# Designing a minibinder against a Rhizoctonia solani berberine/berberine-like domain-containing protein

Target sequence: MLFPNPKNRAIASRLIPKSLFGAGNASDLVDAALETITRSSGAASFYFATPFLYDVKKTQQGESSVTPAWRDAVWHALVDVEWPWDGSVSEAKATYEKASHAMDPLRKLTPGGGAYQNEADVYEPDFTQSFWGSNYAKLLQAKNKYDPDGLLDCWHCVGWKGKKMPIASCYL

Starting binder sequence: MSKEEEEKKLERLEKMVIEAIEVLKRMLDKVEKSPKKGQEEILKVIEESLEVHKQFLEEVLKRLKKVR

The predicted pose of the binder on its target:
Amino acid sequence: MLFPNPKNRAIASRLIPKSLFGAGNASDLVDAALETITRSSGAASFYFATPFLYDVKKTQQGESSVTPAWRDAVWHALVDVEWPWDGSVSEAKATYEKASHAMDPLRKLTPGGGAYQNEADVYEPDFTQSFWGSNYAKLLQAKNKYDPDGLLDCWHCVGWKGKKMPIASCYL
Amino acid sequence: MSKEEEEKKLERLEKMVIEAIEVLKRMLDKVEKSPKKGQEEILKVIEESLEVHKQFLEEVLKRLKKVR
Repeated sequence: MLFPNPKNRAIASRLIPKSLFGAGNASDLVDAALETITRSSGAASFYFATPFLYDVKKTQQGESSVTPAWRDAVWHALVDVEWPWDGSVSEAKATYEKASHAMDPLRKLTPGGGAYQNEADVYEPDFTQSFWGSNYAKLLQAKNKYDPDGLLDCWHCVGWKGKKMPIASCYL
Repeated sequence: MSKEEEEKKLERLEKMVIEAIEVLKRMLDKVEKSPKKGQEEILKVIEESLEVHKQFLEEVLKRLKKVR
């Protein structure tokens, strides 16, 4: 049996489109990426994302369940900041805020862009657009059809009822 | 997938990863031209990303050689 590794992590992610790598925009991308690394204190990674990865996401989550932003993404940018396993609520909150703020320069360059739900910022601004884009309305319609009483609710899920749900106090 | 479809996909991947490597190189150059204390973490992130992207490019090029 593996003993647990007592690490907590606050994560944020962003999909960076091909258009930002072109000559007219690449200088802005360089600056924003460096600022993200700086704000995260080096807890950032840049993974190459491909149309191949978009096909895998569609297969795993259904065609309408992933943001179209995956189709044009070159980078999957990730921030992954640790906080102590025995840290206070305020330390946890500060770490989540650090990770979220570190991604903001890349968010500014990608208005209406996407993020990977499986490596999601707890405080993701406009989370329905970031995780699902234009697919959200259809997903919400399906959620309401099959769960009309809202019994299946979770933080930043389709149809999330917001900060009033009981588990939300962990992040507030 | 046909050889032609696989080749076309691989050529797109090659172009995209090369563009990503060029951005990483420009990030590295900018940091190196303005040395500051504490930039070791920034350099490490960039260099690790470059290593991963170069390894991916090598795999793409190997696959292209086999398809062609």

All structures and binding effects described here come from computation, and none is an experimental measurement.

## Design 1: M16R, Q55R, F56V

If M16R, Q55R and F56V are applied to the binder, predicted binding stays about flat. Binder R16 keeps methionine's contacts with target F48 and V74, but loses target P51 and brings a positive charge near target K18. The smaller V56 still reaches target F48 but no longer T50, and position 55 makes no lasting contact. The starting design remains the incumbent, the best so far.

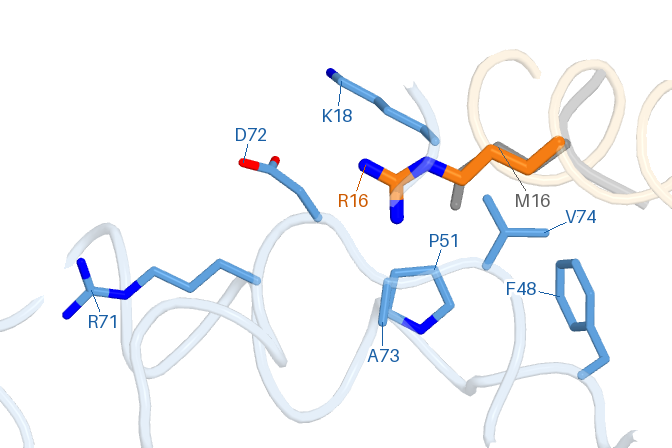
M16R near target K18, F48, P51 and V74, with the old side chain gray, the new one orange and target residues blue. These views use one predicted model apiece and draw its polar contacts as dashes; the text goes by what most predictions agree on, which may be fewer bonds.

## Design 2: K9E, A20S, R26Y, I46L

With these substitutions, the binder is predicted to bind far worse, and none is kept. The variant has no reliable bound structure, so only the old contacts offer clues. Binder A20 sits against target F48 and W75, where a serine hydroxyl may be poorly accommodated, while binder R26 rests on target A26.

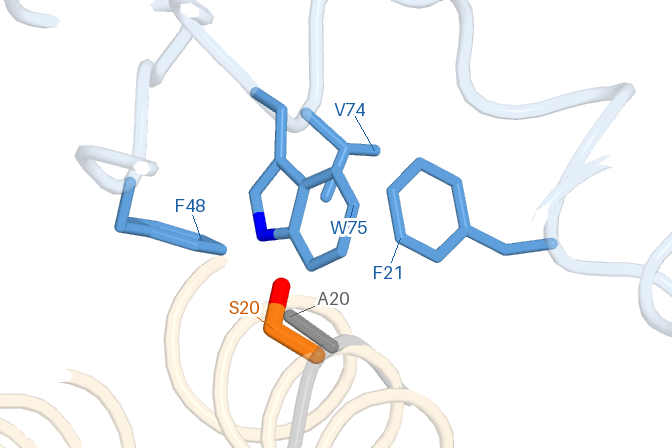
A20S laid onto the incumbent's pose, near target F21, F48 and W75.

## Design 3: K9F, V17W, S49Y, H53F

This variant shows much poorer predicted binding and cannot be placed with confidence. Binder V17 and H53 both touch target F48, and H53 hydrogen-bonds to target W75, which a phenylalanine side chain cannot do. Larger rings at binder positions 17 and 49 may also crowd the interface. The incumbent stands.

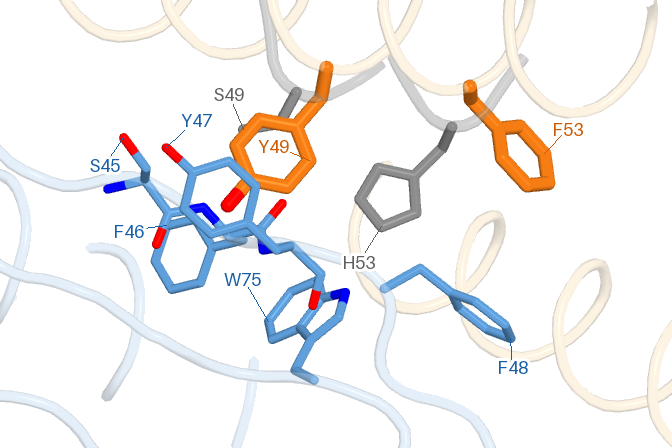
S49Y and H53F laid onto the incumbent's pose, near target F46, F48 and W75.

## Design 4: L13Y, A20D, V45T

For predicted binding, this combination is detrimental, and it is dropped. Binder position 13 shifts from target T50 to P51. Binder D20 trades target W75 for F21 and stays beside F48, putting a charge among aromatic rings, which is probably costly. Binder T45 loses target F46 but gains A44 and a hydrogen bond to the G42 backbone. New hydrogen bonds need not mean a better design.

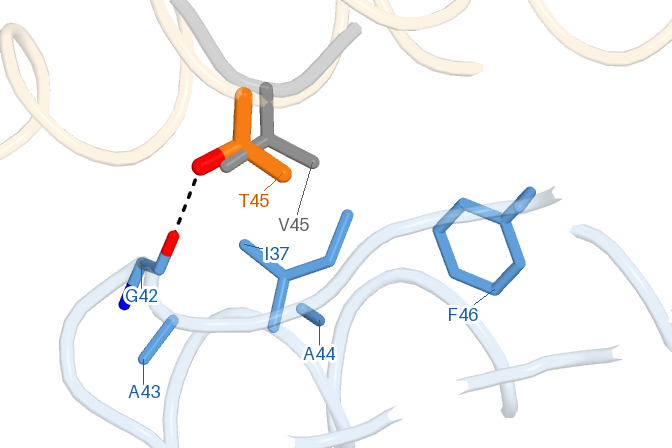
V45T near target I37, G42, A44 and F46.

## Design 5: K9R, M16S, L24Y, E41I

These substitutions sharply reduce predicted affinity, leaving no dependable pose, and are discarded. Serine is probably too short to cover target F48, P51 and V74 as binder M16 does. Tyrosine may also fit poorly where binder L24 meets target W75.

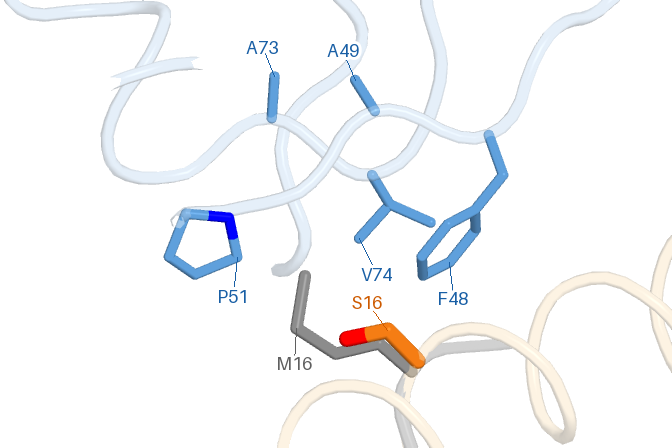
M16S laid onto the incumbent's pose, near target F48, P51 and V74.

## Design 6: V52N, H53S, Q55R

If these substitutions are made, predicted binding falls steeply, so the incumbent stays. Binder S53 still touches target F48 but lacks histidine's hydrogen bond to target W75, and binder M16 also loses F48. Binder positions 52 and 55 have no lasting contacts before or after, making H53S the likeliest cause.

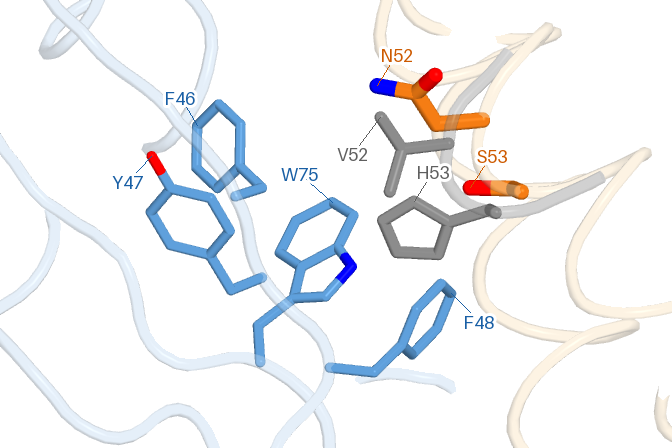
H53S and V52N, with target F46, Y47, F48 and W75.

## Design 7: R12M, V23I, R26M, V31Y

As for this set, the binder ends up far worse in predicted binding, with no trustworthy pose, and the set is dropped. Binder V23 nestles among target F21, L29 and W75, where even an extra methyl group might crowd. Tyrosine also adds considerable bulk where binder V31 meets target L34.

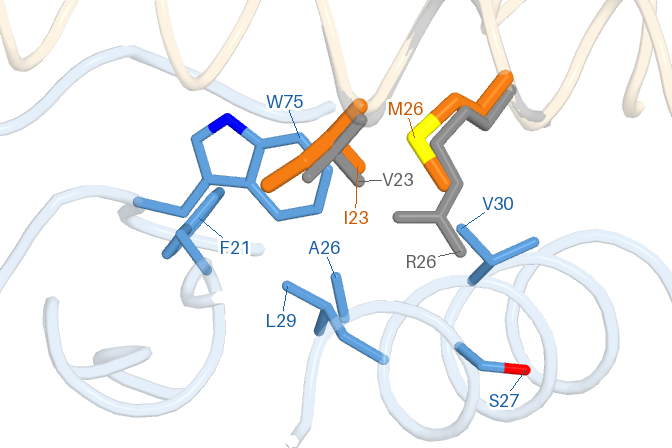
V23I and R26M laid onto the incumbent's pose, near target F21, A26, L29 and W75.

## Design 8: L13M, M27L, K30R, I42L

This variant shows much weaker predicted binding and is not kept; its placement is uncertain. Binder M27 lies across target V30, A33 and L34, and binder K30 forms a salt bridge with target D31. Each substitution preserves chemical class, so side-chain shape may matter, though none can be singled out.

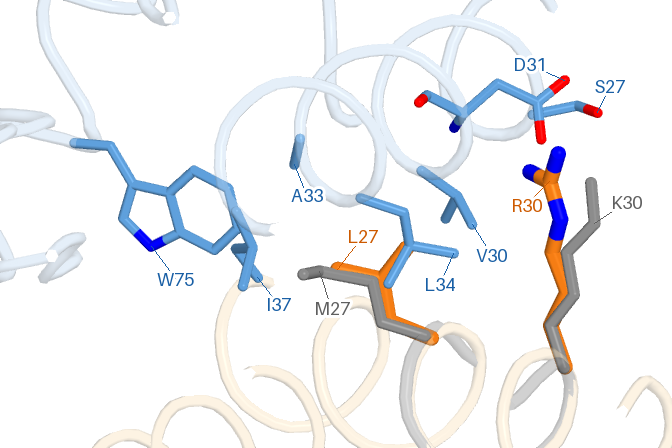
M27L and K30R laid onto the incumbent's pose, near target V30, D31, A33 and L34.

## Design 9: K25E, E41K

For predicted binding, this pair is beneficial, and the variant becomes the incumbent. Binder position 25 has no lasting contact, and position 41 only grazes target S41 and G42, before and after. Elsewhere, binder L13 gains target F52 and binder I42 gains target T38, while binder A20 loses target W75. The substituted residues' own contacts do not explain the gain.

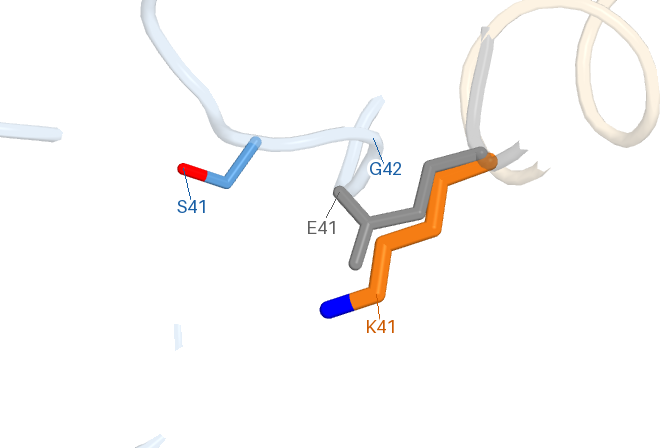
E41K near target S41 and G42.

## Design 10: V17H, V52N, Q55R

These substitutions enhance predicted affinity and are all carried forward. Binder H17 touches target F48 as valine did, while N52 and R55 stay off the interface. Binder M27 gains target W75, but binder A20 and F56 lose target F48, and F56 also loses T50, so the contacts offer no clear explanation. The tolerance of V52N and Q55R here strengthens the suspicion against H53S in design 6.

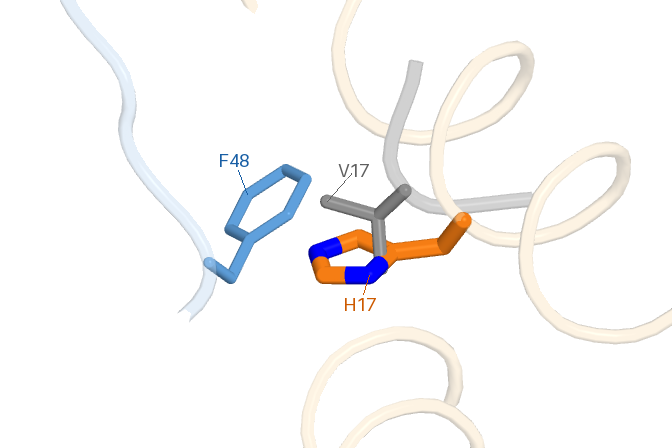
V17H beside target F48.

## Design 11: R12M, K30Y

If R12M and K30Y are applied, predicted binding drops heavily and no reliable pose emerges. In the incumbent, which stays, binder R12 now hydrogen-bonds to the backbone of target L53, and binder K30 pairs with target D31. Methionine cannot donate that hydrogen bond, and tyrosine cannot form a salt bridge; either loss could matter.

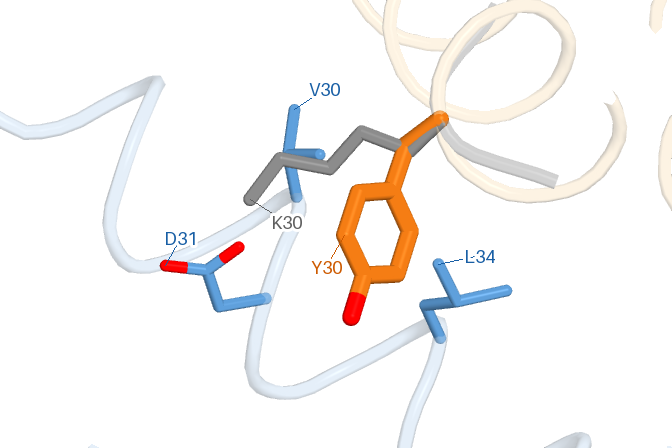
K30Y laid onto the incumbent's pose, near target V30, D31 and L34.

## Design 12: M16Y, V31K, I42F

With these substitutions, the binder is expected to bind far worse, and they are dropped. The pose is unresolved. Binder M16 fits among target K18, F21, F48, F52 and V74, which may suit a flexible chain better than a ring. V31K adds charge beside the nonpolar target L34, and I42F adds bulk by target I37 and T38.

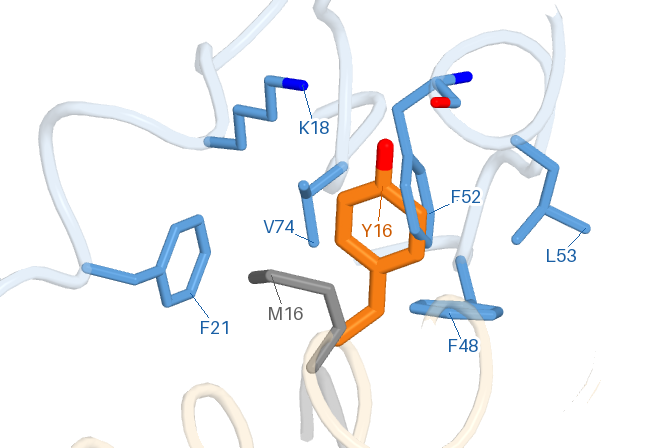
M16Y laid onto the incumbent's pose, near target K18, F21, F48, F52 and V74.

## Design 13: L13F, H53M

This variant shows far poorer predicted binding and is set aside. Binder F13 loses leucine's contacts with target F48 and L53. Binder M53 touches target Y47, F48 and W75, but the hydrogen bond to W75 is gone, as is binder M27's contact with that residue. Nonpolar contact may be a poor replacement for the bond, although L13F could also be responsible.

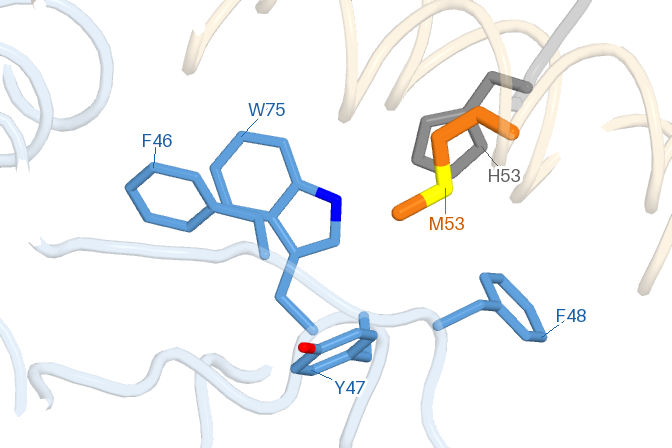
H53M near target Y47, F48 and W75.

## Design 14: R12F, V23F, M27L, V45Y

For predicted binding, this set is strongly detrimental, yielding no credible pose, and the incumbent holds. Rings replace compact binder valines: V23, against target L29, V30 and W75, and V45, against target I37, G42, A44 and F46. Crowding is plausible, but binder R12's hydrogen-bonding group and M27's reach are lost too.

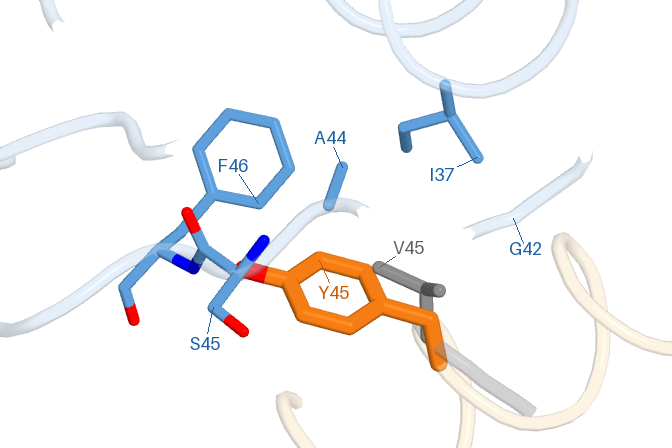
V45Y laid onto the incumbent's pose, near target I37, G42, A44 and F46.

## Design 15: R12V, V31Y

This pair greatly reduces predicted affinity and is not adopted. Binder V12 loses arginine's hydrogen bond to the target L53 backbone, and binder Y31, despite its size, only brushes target L34. Binder M27 also loses target W75. Every variant changing position 12 or 31 has fared badly, but always with other substitutions present.

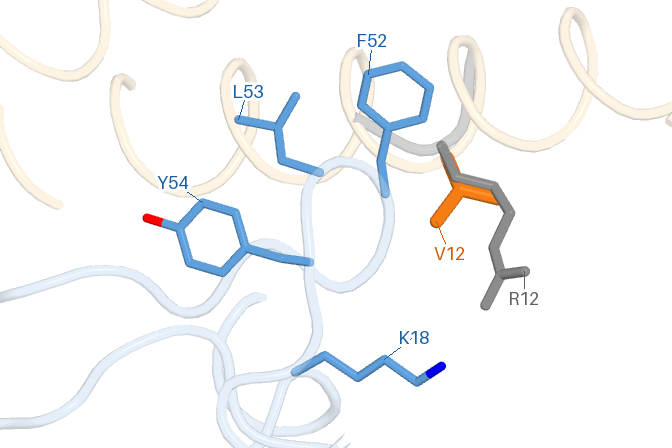
R12V near target K18, F52, L53 and Y54.

## Design 16: M16R, E19L, G38M, S49A

If these substitutions are applied, predicted binding goes up, giving a new incumbent. Binder R16 keeps target F48 and V74, gives up K18, F21 and F52, and hydrogen-bonds to the backbone of target R71 and A73. Binder L19 lies against target K18 and F21, where glutamate made only glancing contact. Binder M38 reaches target T38 and S41, which glycine did not, and A49, like serine, just skims target F46.

Elsewhere, binder R26 exchanges a hydrogen bond to target S27 for contact with A26, binder A20 loses target F21, and binder M27 loses target W75. The new packing and backbone bonds plausibly outweigh these losses. M16R also appeared in the neutral design 1, without those bonds, so its value may depend on its neighbors.

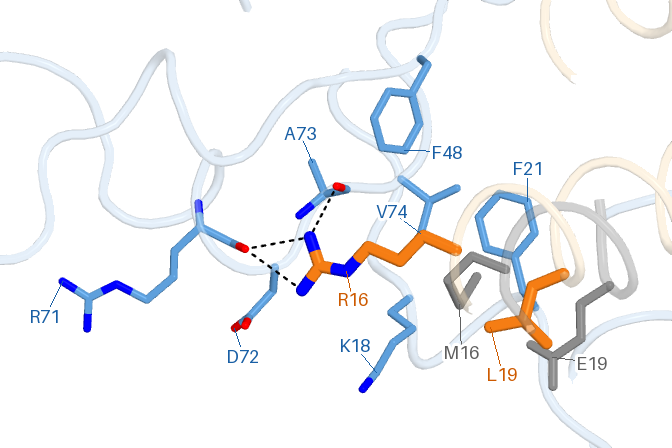
M16R and E19L near target K18, F21, F48, R71, A73 and V74.

## The final design

Design 16 is the best overall and is predicted to bind far better than the start, with a confidently modelled interface. It carries M16R, V17H, E19L, K25E, G38M, E41K, S49A, V52N and Q55R.

Final sequence: MSKEEEEKKLERLEKRHILAIEVLERMLDKVEKSPKKMQEKILKVIEEALENHKRFLEEVLKRLKKVR

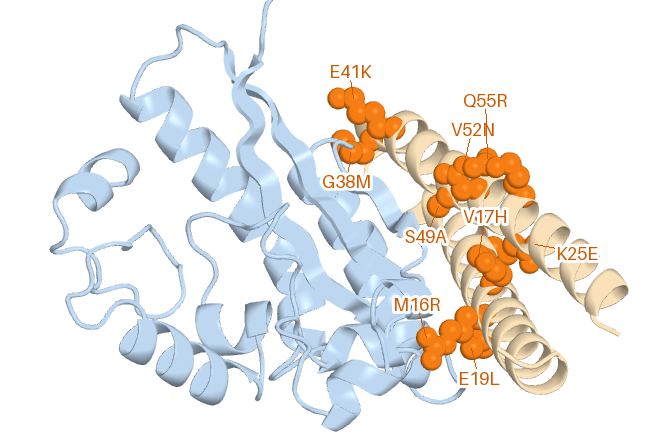
The final complex, with the target pale blue, the binder pale orange and side chains that differ from the start as orange spheres.

## What this target wants from a binder

The predictions favor close coverage of target F48 and W75. Binder L13, R16 and H17 meet F48, while A20, V23 and L24 meet W75, all from the first helix. From the second helix, binder H53 touches F48 and hydrogen-bonds to W75; every variant replacing it fares far worse.

Around this center, the predictions favor nonpolar binder side chains of fitting shape: L19 by target K18 and F21, M27 across target V30, A33 and L34, M38 by target T38 and S41, and I42 and V45 on target I37. The favored polar residues have specific partners, with binder K30 pairing with target D31 and a long, flexible R16 reaching the target backbone.

In the binder, the predictions argue against polar replacements for A20, rings at positions 13, 16, 23 and 45, and replacing R12, M27, K30, V31 or H53. Because substitutions always come in groups, these cautions are inferences rather than isolated effects.